Q: The target is ribosomal RNA large subunit methyltransferase H from an unclassified Gemmatimonadota bacterium: MRYHVVALGGKRSRMKSAALRAACDEYLTRIRHYAKIEEQEGTVTRIPEKSRVIALTARGEGWSSLQLAELVGRWEMEGRDVTFVIGDAEGLPADVLDRAERRWSLGPLTLPHEIARVVLYEQLYRAHTIRRGEKYHRG

The starting antibody Fv, numbered sequentially along each chain, is: VH: QVQLQESGPGLVKPSQTLSLTCSFSGFSLIRRSNLVGWIRQPSGKGLEWLAHIDSEDDKYYNPSLKSRLTISKDTSKNQVSLKITSVTAADTAVYFCARLLRTGMIFDSWGQGTLVTVSS VL: DIQMTQSTSSLSASVGDRVTITCRASQSVIIELNWYQQKPGKAVKLLIYWISNLESGVPSRFSGSGSGTDYTLTISSLQQEDFATYFCQQSLGLPLTFGQGTKLEIK

The predicted pose of the binder on its target:
Amino acid sequence: MRYHVVALGGKRSRMKSAALRAACDEYLTRIRHYAKIEEQEGTVTRIPEKSRVIALTARGEGWSSLQLAELVGRWEMEGRDVTFVIGDAEGLPADVLDRAERRWSLGPLTLPHEIARVVLYEQLYRAHTIRRGEKYHRG
Amino acid sequence: QVQLQESGPGLVKPSQTLSLTCSFSGFSLIRRSNLVGWIRQPSGKGLEWLAHIDSEDDKYYNPSLKSRLTISKDTSKNQVSLKITSVTAADTAVYFCARLLRTGMIFDSWGQGTLVTVSS
Amino acid sequence: DIQMTQSTSSLSASVGDRVTITCRASQSVIIELNWYQQKPGKAVKLLIYWISNLESGVPSRFSGSGSGTDYTLTISSLQQEDFATYFCQQSLGLPLTFGQGTKLEIK
Repeated sequence: MRYHVVALGGKRSRMKSAALRAACDEYLTRIRHYAKIEEQEGTVTRIPEKSRVIALTARGEGWSSLQLAELVGRWEMEGRDVTFVIGDAEGLPADVLDRAERRWSLGPLTLPHEIARVVLYEQLYRAHTIRRGEKYHRG
Repeated sequence: QVQLQESGPGLVKPSQTLSLTCSFSGFSLIRRSNLVGWIRQPSGKGLEWLAHIDSEDDKYYNPSLKSRLTISKDTSKNQVSLKITSVTAADTAVYFCARLLRTGMIFDSWGQGTLVTVSS
Repeated sequence: DIQMTQSTSSLSASVGDRVTITCRASQSVIIELNWYQQKPGKAVKLLIYWISNLESGVPSRFSGSGSGTDYTLTISSLQQEDFATYFCQQSLGLPLTFGQGTKLEIK
């Protein structure tokens, strides 16, 4: 099982903050201890055809960190690649929403795409630590 | 408006193959958001998922019956078919086809069902 | 496989009653819990998806709740047309599985 993270929106999806880029890179390095993960910026054509699509949207399902850990365990058992899609300022295209097996909200707040990406990576790392009983998650 | 209708033989003899067809309108298997599945219900009993098929011809079967099931589609005719081989009296049930939505794997629209009786 | 259990197979109630139907999963289904209604001789109807979201056209007297392994369907004020069999269903994983059903009958 491999993670794909696809940030839609071309140049607007590029991370401009050096601090936020460094935070993403730190969590990507940690996640790579547990799983393969690829980050891509571009269009819907970057989404692998056979992957499980999770659309990140403020109007999606609210998951706790423990629930995400349970989902991660299920995804690992099933073996399909998992693609998280982050929309641009105009949201997610209809064809992404049509393909999405899940719509996931990172919380009730509106987050800029750079912050949302940091949160996504931190939560993926946290989910893997929960599954292994590591001390990172304390709740 | 989404509609599905099952057609089948009504009566099938033991050991024969049961063939069912689902004809639908108001949606298409061209779009990835739509899947079609088969569910059955023996008299006075619960619902049992049998199989489903997606727009990319990926097929999913209930493991308890997998060796006996074959699902197929004809996208241009808006039809999905199910075959069950080597039937017994335990296969007597009402058979439903339903639209299964990719987001959430929810059966949002069902056919009226067709009764199939396995009897000698 | 994830088993769904509706321990009550039949429930008697009167019009106007508040009715609660329960469903237990053999493991957490996270949010992937749906409810369906079946009347004799009729197509099955989706009522609630993802624990608590009402399907379009479903009366607001229906509500769903639950977490972990325990889920409930509530009808706040039972109407004549609500006498039916109710099924829960998990969609977290294959095989997709249903509860055995709870038949709601006139008292």

A: Every structure and outcome here is a computed prediction, with no experimental test behind it.

Q: How does a mutant with heavy-chain R31K and T103F plus light-chain S28N fare?

A: It scores below the starting design, which remains the incumbent. Neither has a reliable placement on the target, so contacts cannot explain the drop.

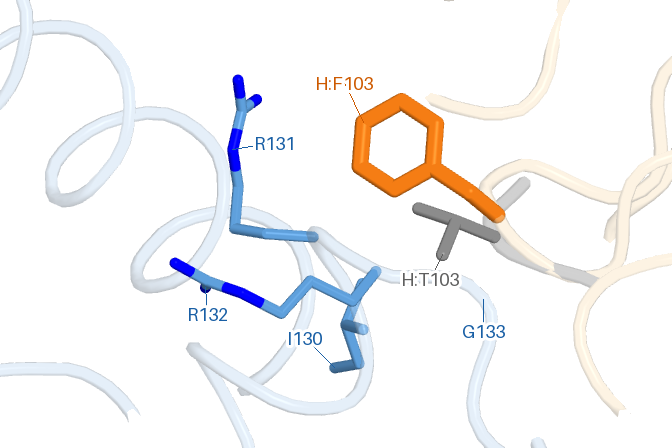
Heavy-chain T103F near target I130, R131 and R132, with the old binder overlaid on the new pose, the old side chain gray, the new orange and target residues blue. Throughout, dashed lines are the polar contacts of just the one model drawn; the description keeps to bonds found in a majority of the models.

Q: What about heavy-chain R32M and S33Y with light-chain S28Q?

A: Predicted binding is reduced. The pose is still uncertain, and no one edit can be blamed.

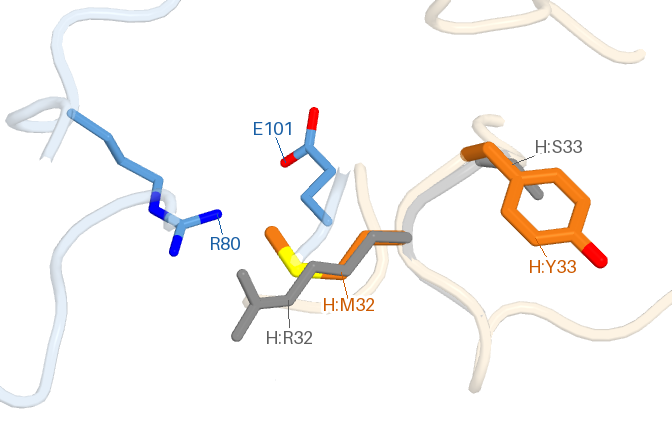
Heavy-chain R32M and S33Y near target R80 and E101, with the old binder overlaid on the new pose.

Q: And light-chain I30H alone?

A: It underperforms in silico. A polar ring replaces a branched hydrocarbon in CDR-L1, but there is no dependable pose to show what either touches.

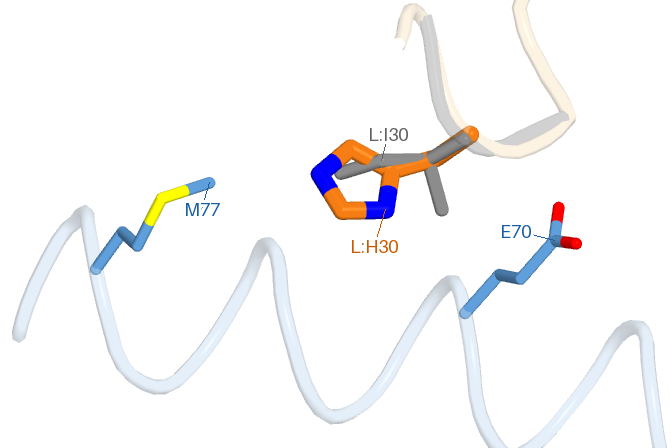
Light-chain I30H near target E70 and M77, with the old binder overlaid on the new pose.

Q: What does light-chain L92G do?

A: Predicted binding is weaker. Glycine removes a hydrophobic side chain from CDR-L3 and generally loosens a loop, though with the docking unresolved the cause is unknown.

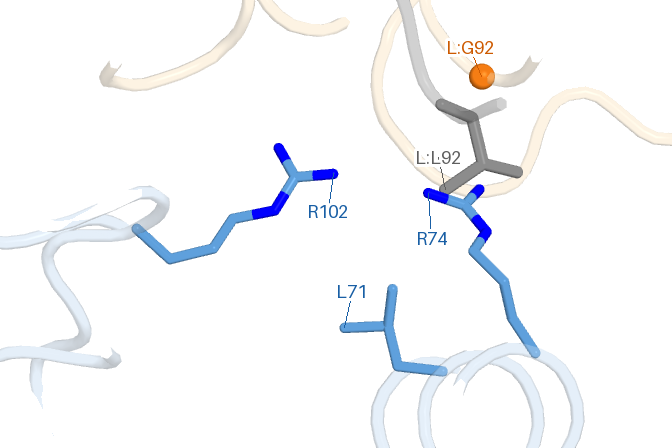
Light-chain L92G with target L71, R74 and R102.

Q: How about heavy-chain S33Y and G104H with light-chain I31K?

A: This mutant is inferior by the score, so the start stays the incumbent. The edits add bulk to CDR-H1 and CDR-H3 and charge to CDR-L1, without yielding a pose firm enough to interpret.

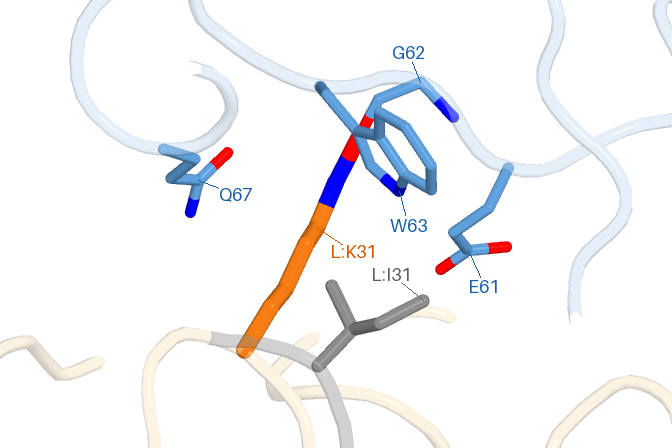
Light-chain I31K with target E61, W63 and Q67.

Q: What happens with light-chain L94E?

A: It scores below the incumbent. An acid replaces a hydrophobic residue in CDR-L3, and again no trustworthy contacts account for the result.

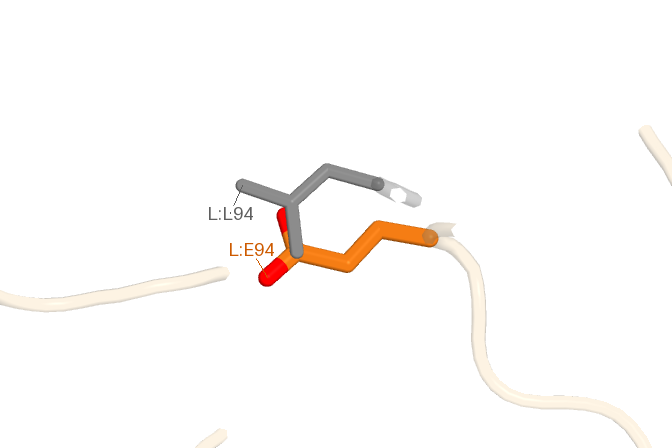
Light-chain L94E, with no target residue near enough to draw.

Q: And light-chain I31L?

A: Predicted binding is far stronger, and this mutant becomes the incumbent. The antibody now has a well-defined pose, with L31 of CDR-L1 resting against target E61. Leucine matches isoleucine in size but branches one carbon farther from the backbone, so the gain probably reflects shape.

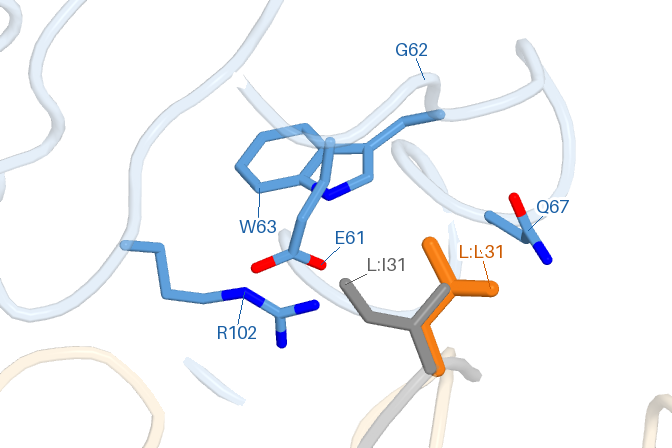
Light-chain I31L with target E61, W63, Q67 and R102.

Q: What comes of adding heavy-chain R102W and T103Q and light-chain G93Q?

A: The mutant underperforms in silico by a wide margin. In the incumbent's CDR-H3, R102 lies against target R99, while T103 hydrogen-bonds to the backbone of target A100 and touches target R103. Light-chain G93, in CDR-L3, only grazes target R74. With all three enlarged, the pose becomes uncertain. Crowding is plausible, but the edits cannot be separated.

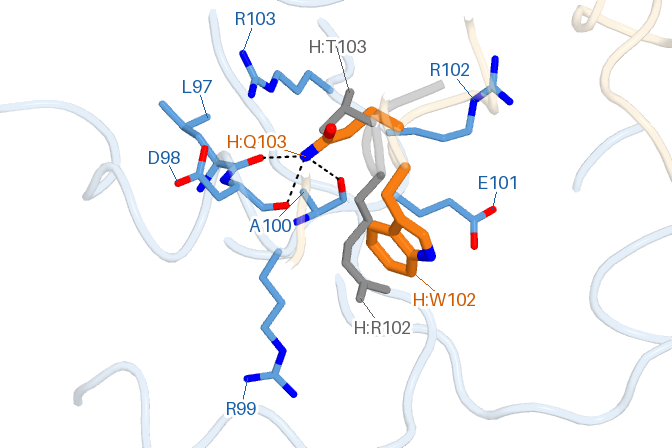
Heavy-chain R102W and T103Q with target residues L97 through R103.

Q: How does heavy-chain R32Y compare?

A: It scores far below the incumbent. This CDR-H1 arginine forms a salt bridge with target E49 and leans on target R99 despite their like charges. With tyrosine, no reliable pose remains. A neutral ring cannot supply the salt bridge, which suggests that the charge pair helps anchor the antibody.

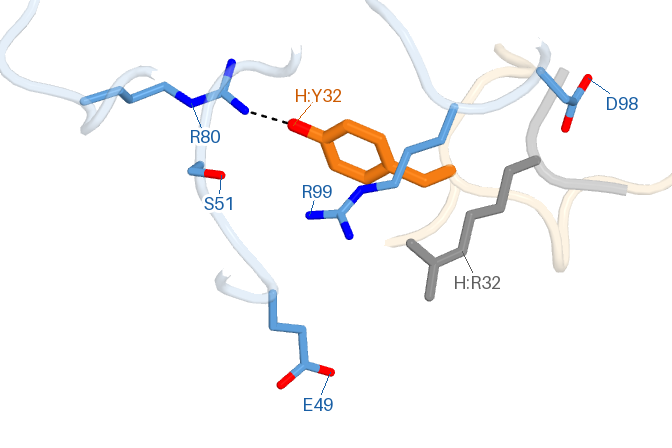
Heavy-chain R32Y with target E49, D98 and R99.

Q: What about light-chain I30R?

A: Predicted binding is greatly reduced. Light-chain I30 nestles against Q67, E70 and L71 on a target helix, and its backbone hydrogen-bonds to target R102. Arginine leaves the placement uncertain. Although target E70 offers an opposite charge, this patch seems to suit a compact hydrophobic group, which also fits the earlier histidine result.

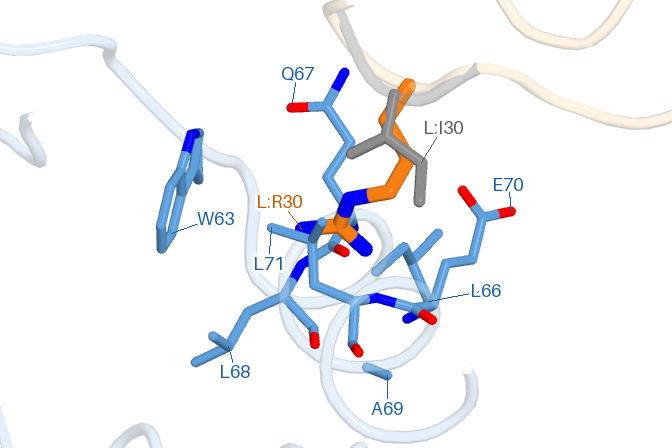
Light-chain I30R near target Q67, E70 and L71, with the mutant overlaid on the earlier design's pose.

Q: And light-chain E32D?

A: It outperforms the incumbent in silico and is carried forward. The CDR-L1 glutamate touches target R102 and forms a salt bridge with it, but also sits near the negative target E61. The shorter aspartate keeps the bridge without that close approach, probably easing repulsion. Meanwhile light-chain L31 shifts from target E61 to W63 and Q67, and heavy-chain T103 gains contact with target R102.

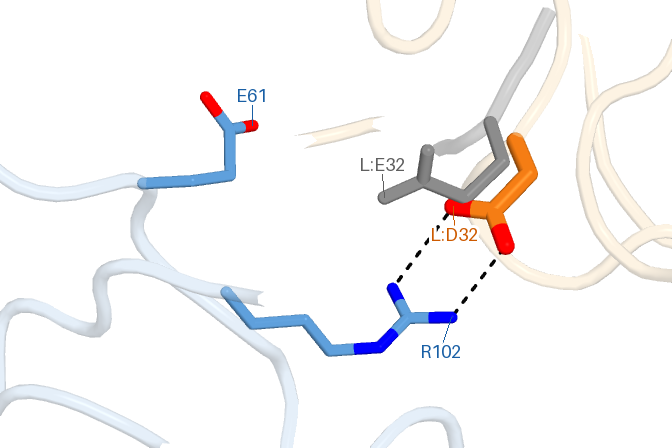
Light-chain E32D with target E61 and R102.

Q: What does light-chain W50K do?

A: Predicted binding is improved, making this the incumbent. The CDR-L2 tryptophan simply lies against target E61, whereas lysine keeps that contact and adds a salt bridge. The pairing apparently outweighs the costs: the lysine is near the positive target R102, light-chain N53 loses its hydrogen bond to target E61, and heavy-chain T103 no longer touches target R102.

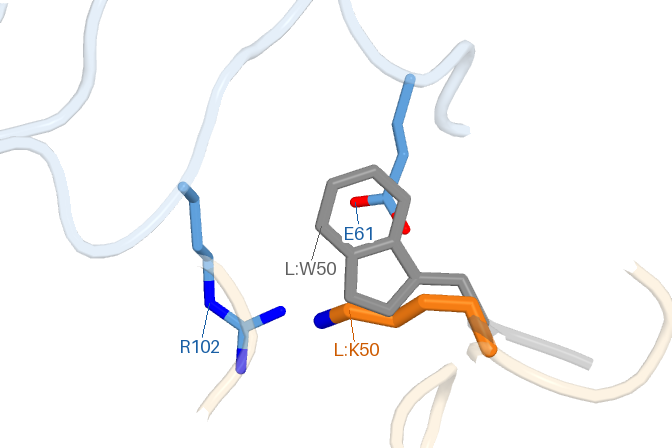
Light-chain W50K with target E61 and R102.

Q: How about heavy-chain Y60K?

A: Predicted binding is essentially unchanged, and the edit is not kept. Neither residue at this CDR-H2 position contacts the target consistently. The salt bridge from heavy-chain D58 to target K50 disappears at no evident cost, suggesting it contributes little.

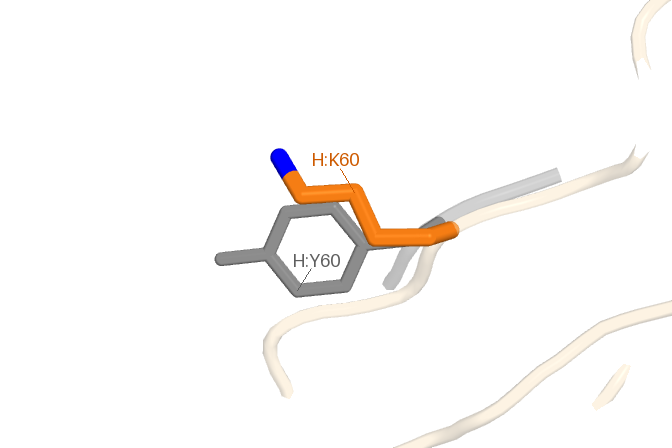
Heavy-chain Y60K, with no target residue near enough to draw.

Q: And light-chain L92I?

A: It scores about level with the incumbent, which stays. Either isomer in CDR-L3 rests against target R74. A hydrogen bond appears between light-chain Q27 and target R74, but brings no clear advantage.

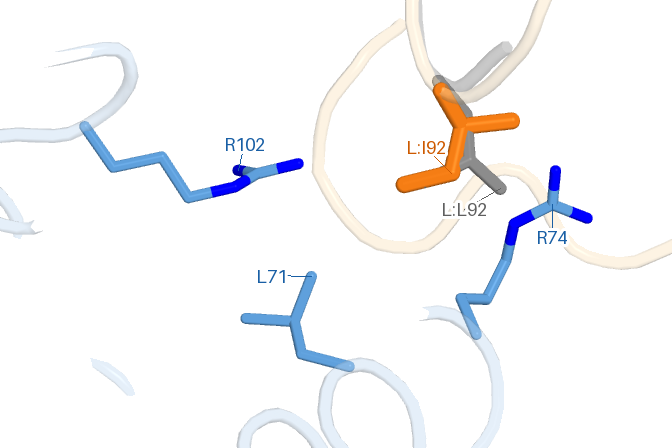
Light-chain L92I with target L71, R74 and R102.

Q: What if heavy-chain T103L comes together with light-chain I30V and L92I?

A: That mutant is superior by the score, and all three edits enter the incumbent. Heavy-chain L103 gives up threonine's hydrogen bond to the target A100 backbone, but lies against target R102 as well as R103. Arginine's hydrocarbon stem can make a good partner for leucine. Light-chain V30 still meets target Q67, E70 and L71, while light-chain I92 keeps target R74 and the Q27 hydrogen bond reappears. Since L92I alone makes little difference, the gain probably involves T103L or I30V, but neither is isolated.

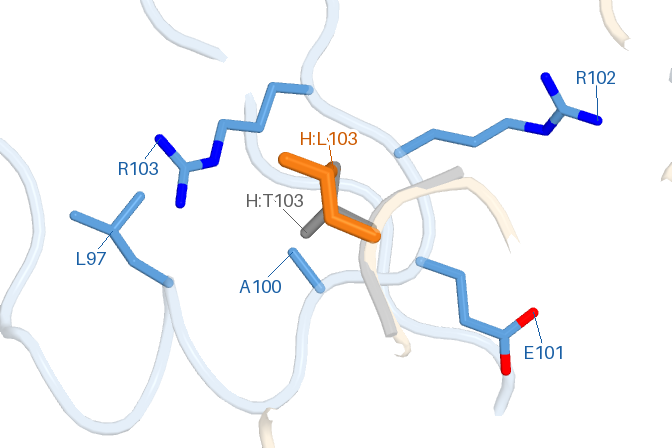
Heavy-chain T103L with target A100, R102 and R103.

Q: How does heavy-chain R102Y fare?

A: It underperforms in silico and is dropped. The arginine touches target R99, and tyrosine extends that contact to target A100 and E101. However, heavy-chain R32 loses its salt bridge to target E49 and its contact with target D98, and heavy-chain S33 loses its backbone hydrogen bond to that same aspartate. The ring seems to gain local packing at the expense of CDR-H1.

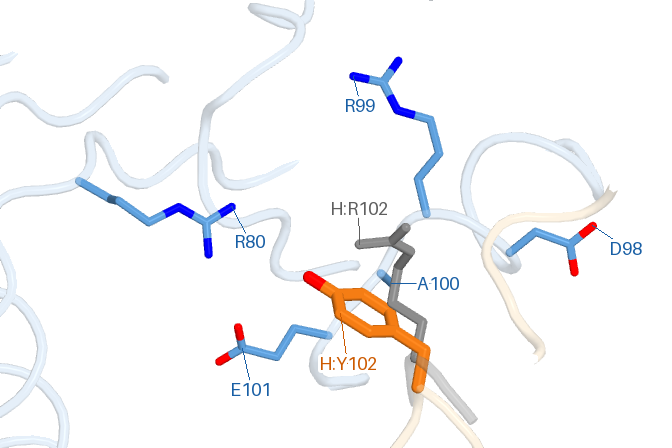
Heavy-chain R102Y with target D98, R99, A100 and E101.

Q: And heavy-chain L103K?

A: Predicted binding is weaker, so leucine stays. Its packing against target R102 and R103 is lost, and lysine puts a positive charge near target R103. Lost contact and repulsion probably both contribute.

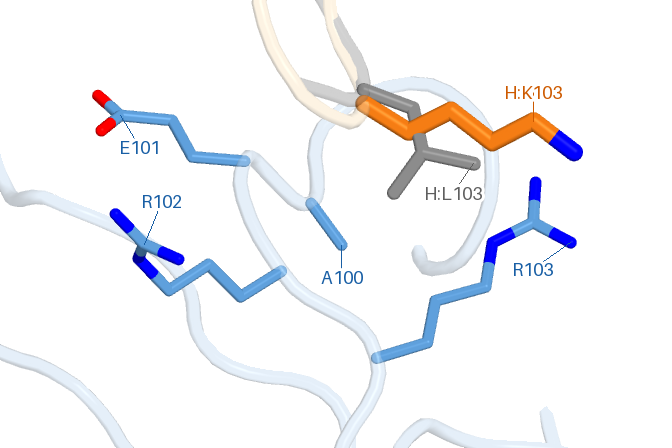
Heavy-chain L103K with target R102 and R103.

Q: Which design is best overall?

A: The one carrying heavy-chain T103L and light-chain I30V, L31 in place of I31, E32D, W50K and L92I. It scores far above the start and has a confidently predicted interface. Its sequence is: VH: QVQLQESGPGLVKPSQTLSLTCSFSGFSLIRRSNLVGWIRQPSGKGLEWLAHIDSEDDKYYNPSLKSRLTISKDTSKNQVSLKITSVTAADTAVYFCARLLRLGMIFDSWGQGTLVTVSS VL: DIQMTQSTSSLSASVGDRVTITCRASQSVVLDLNWYQQKPGKAVKLLIYKISNLESGVPSRFSGSGSGTDYTLTISSLQQEDFATYFCQQSIGLPLTFGQGTKLEIK

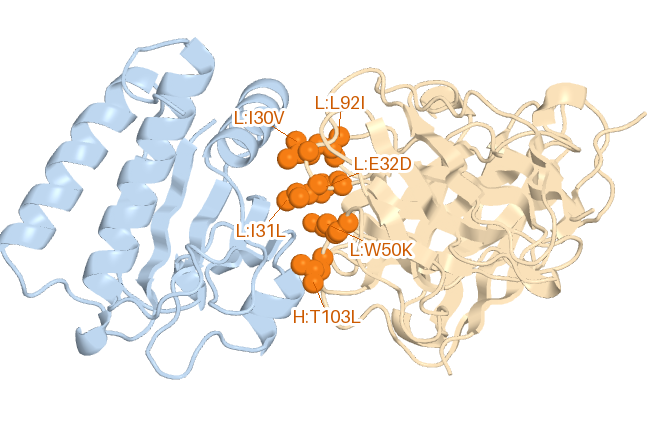
The whole final complex, with the target pale blue, the binder pale orange and side chains that differ from the start as orange spheres.

Q: What does this target want from a binder?

A: In the light chain, the predictions favor leucine at 31 against target W63 and Q67, and a compact hydrophobic residue at 30 against target Q67, E70 and L71. They also favor well-placed charges: the short light-chain D32 for target R102, and light-chain K50 for target E61. At light-chain 92, leucine or isoleucine serves against target R74.

In the heavy chain, they favor arginine at 32 to pair with target E49, arginine over tyrosine at 102, and an uncharged residue such as leucine at 103, beside target R102 and R103. The modelled interface also includes a salt bridge from heavy-chain R31 to target D98, and backbone hydrogen bonds from heavy-chain S33 and G104 to target D98 and E101, respectively.

The predictions disfavor arginine or histidine at light-chain 30, glycine at light-chain 92, glutamate at light-chain 94, tyrosine at heavy-chain 32 and lysine at heavy-chain 103. They also argue against extra packing in one loop when it costs a neighboring loop its polar contacts.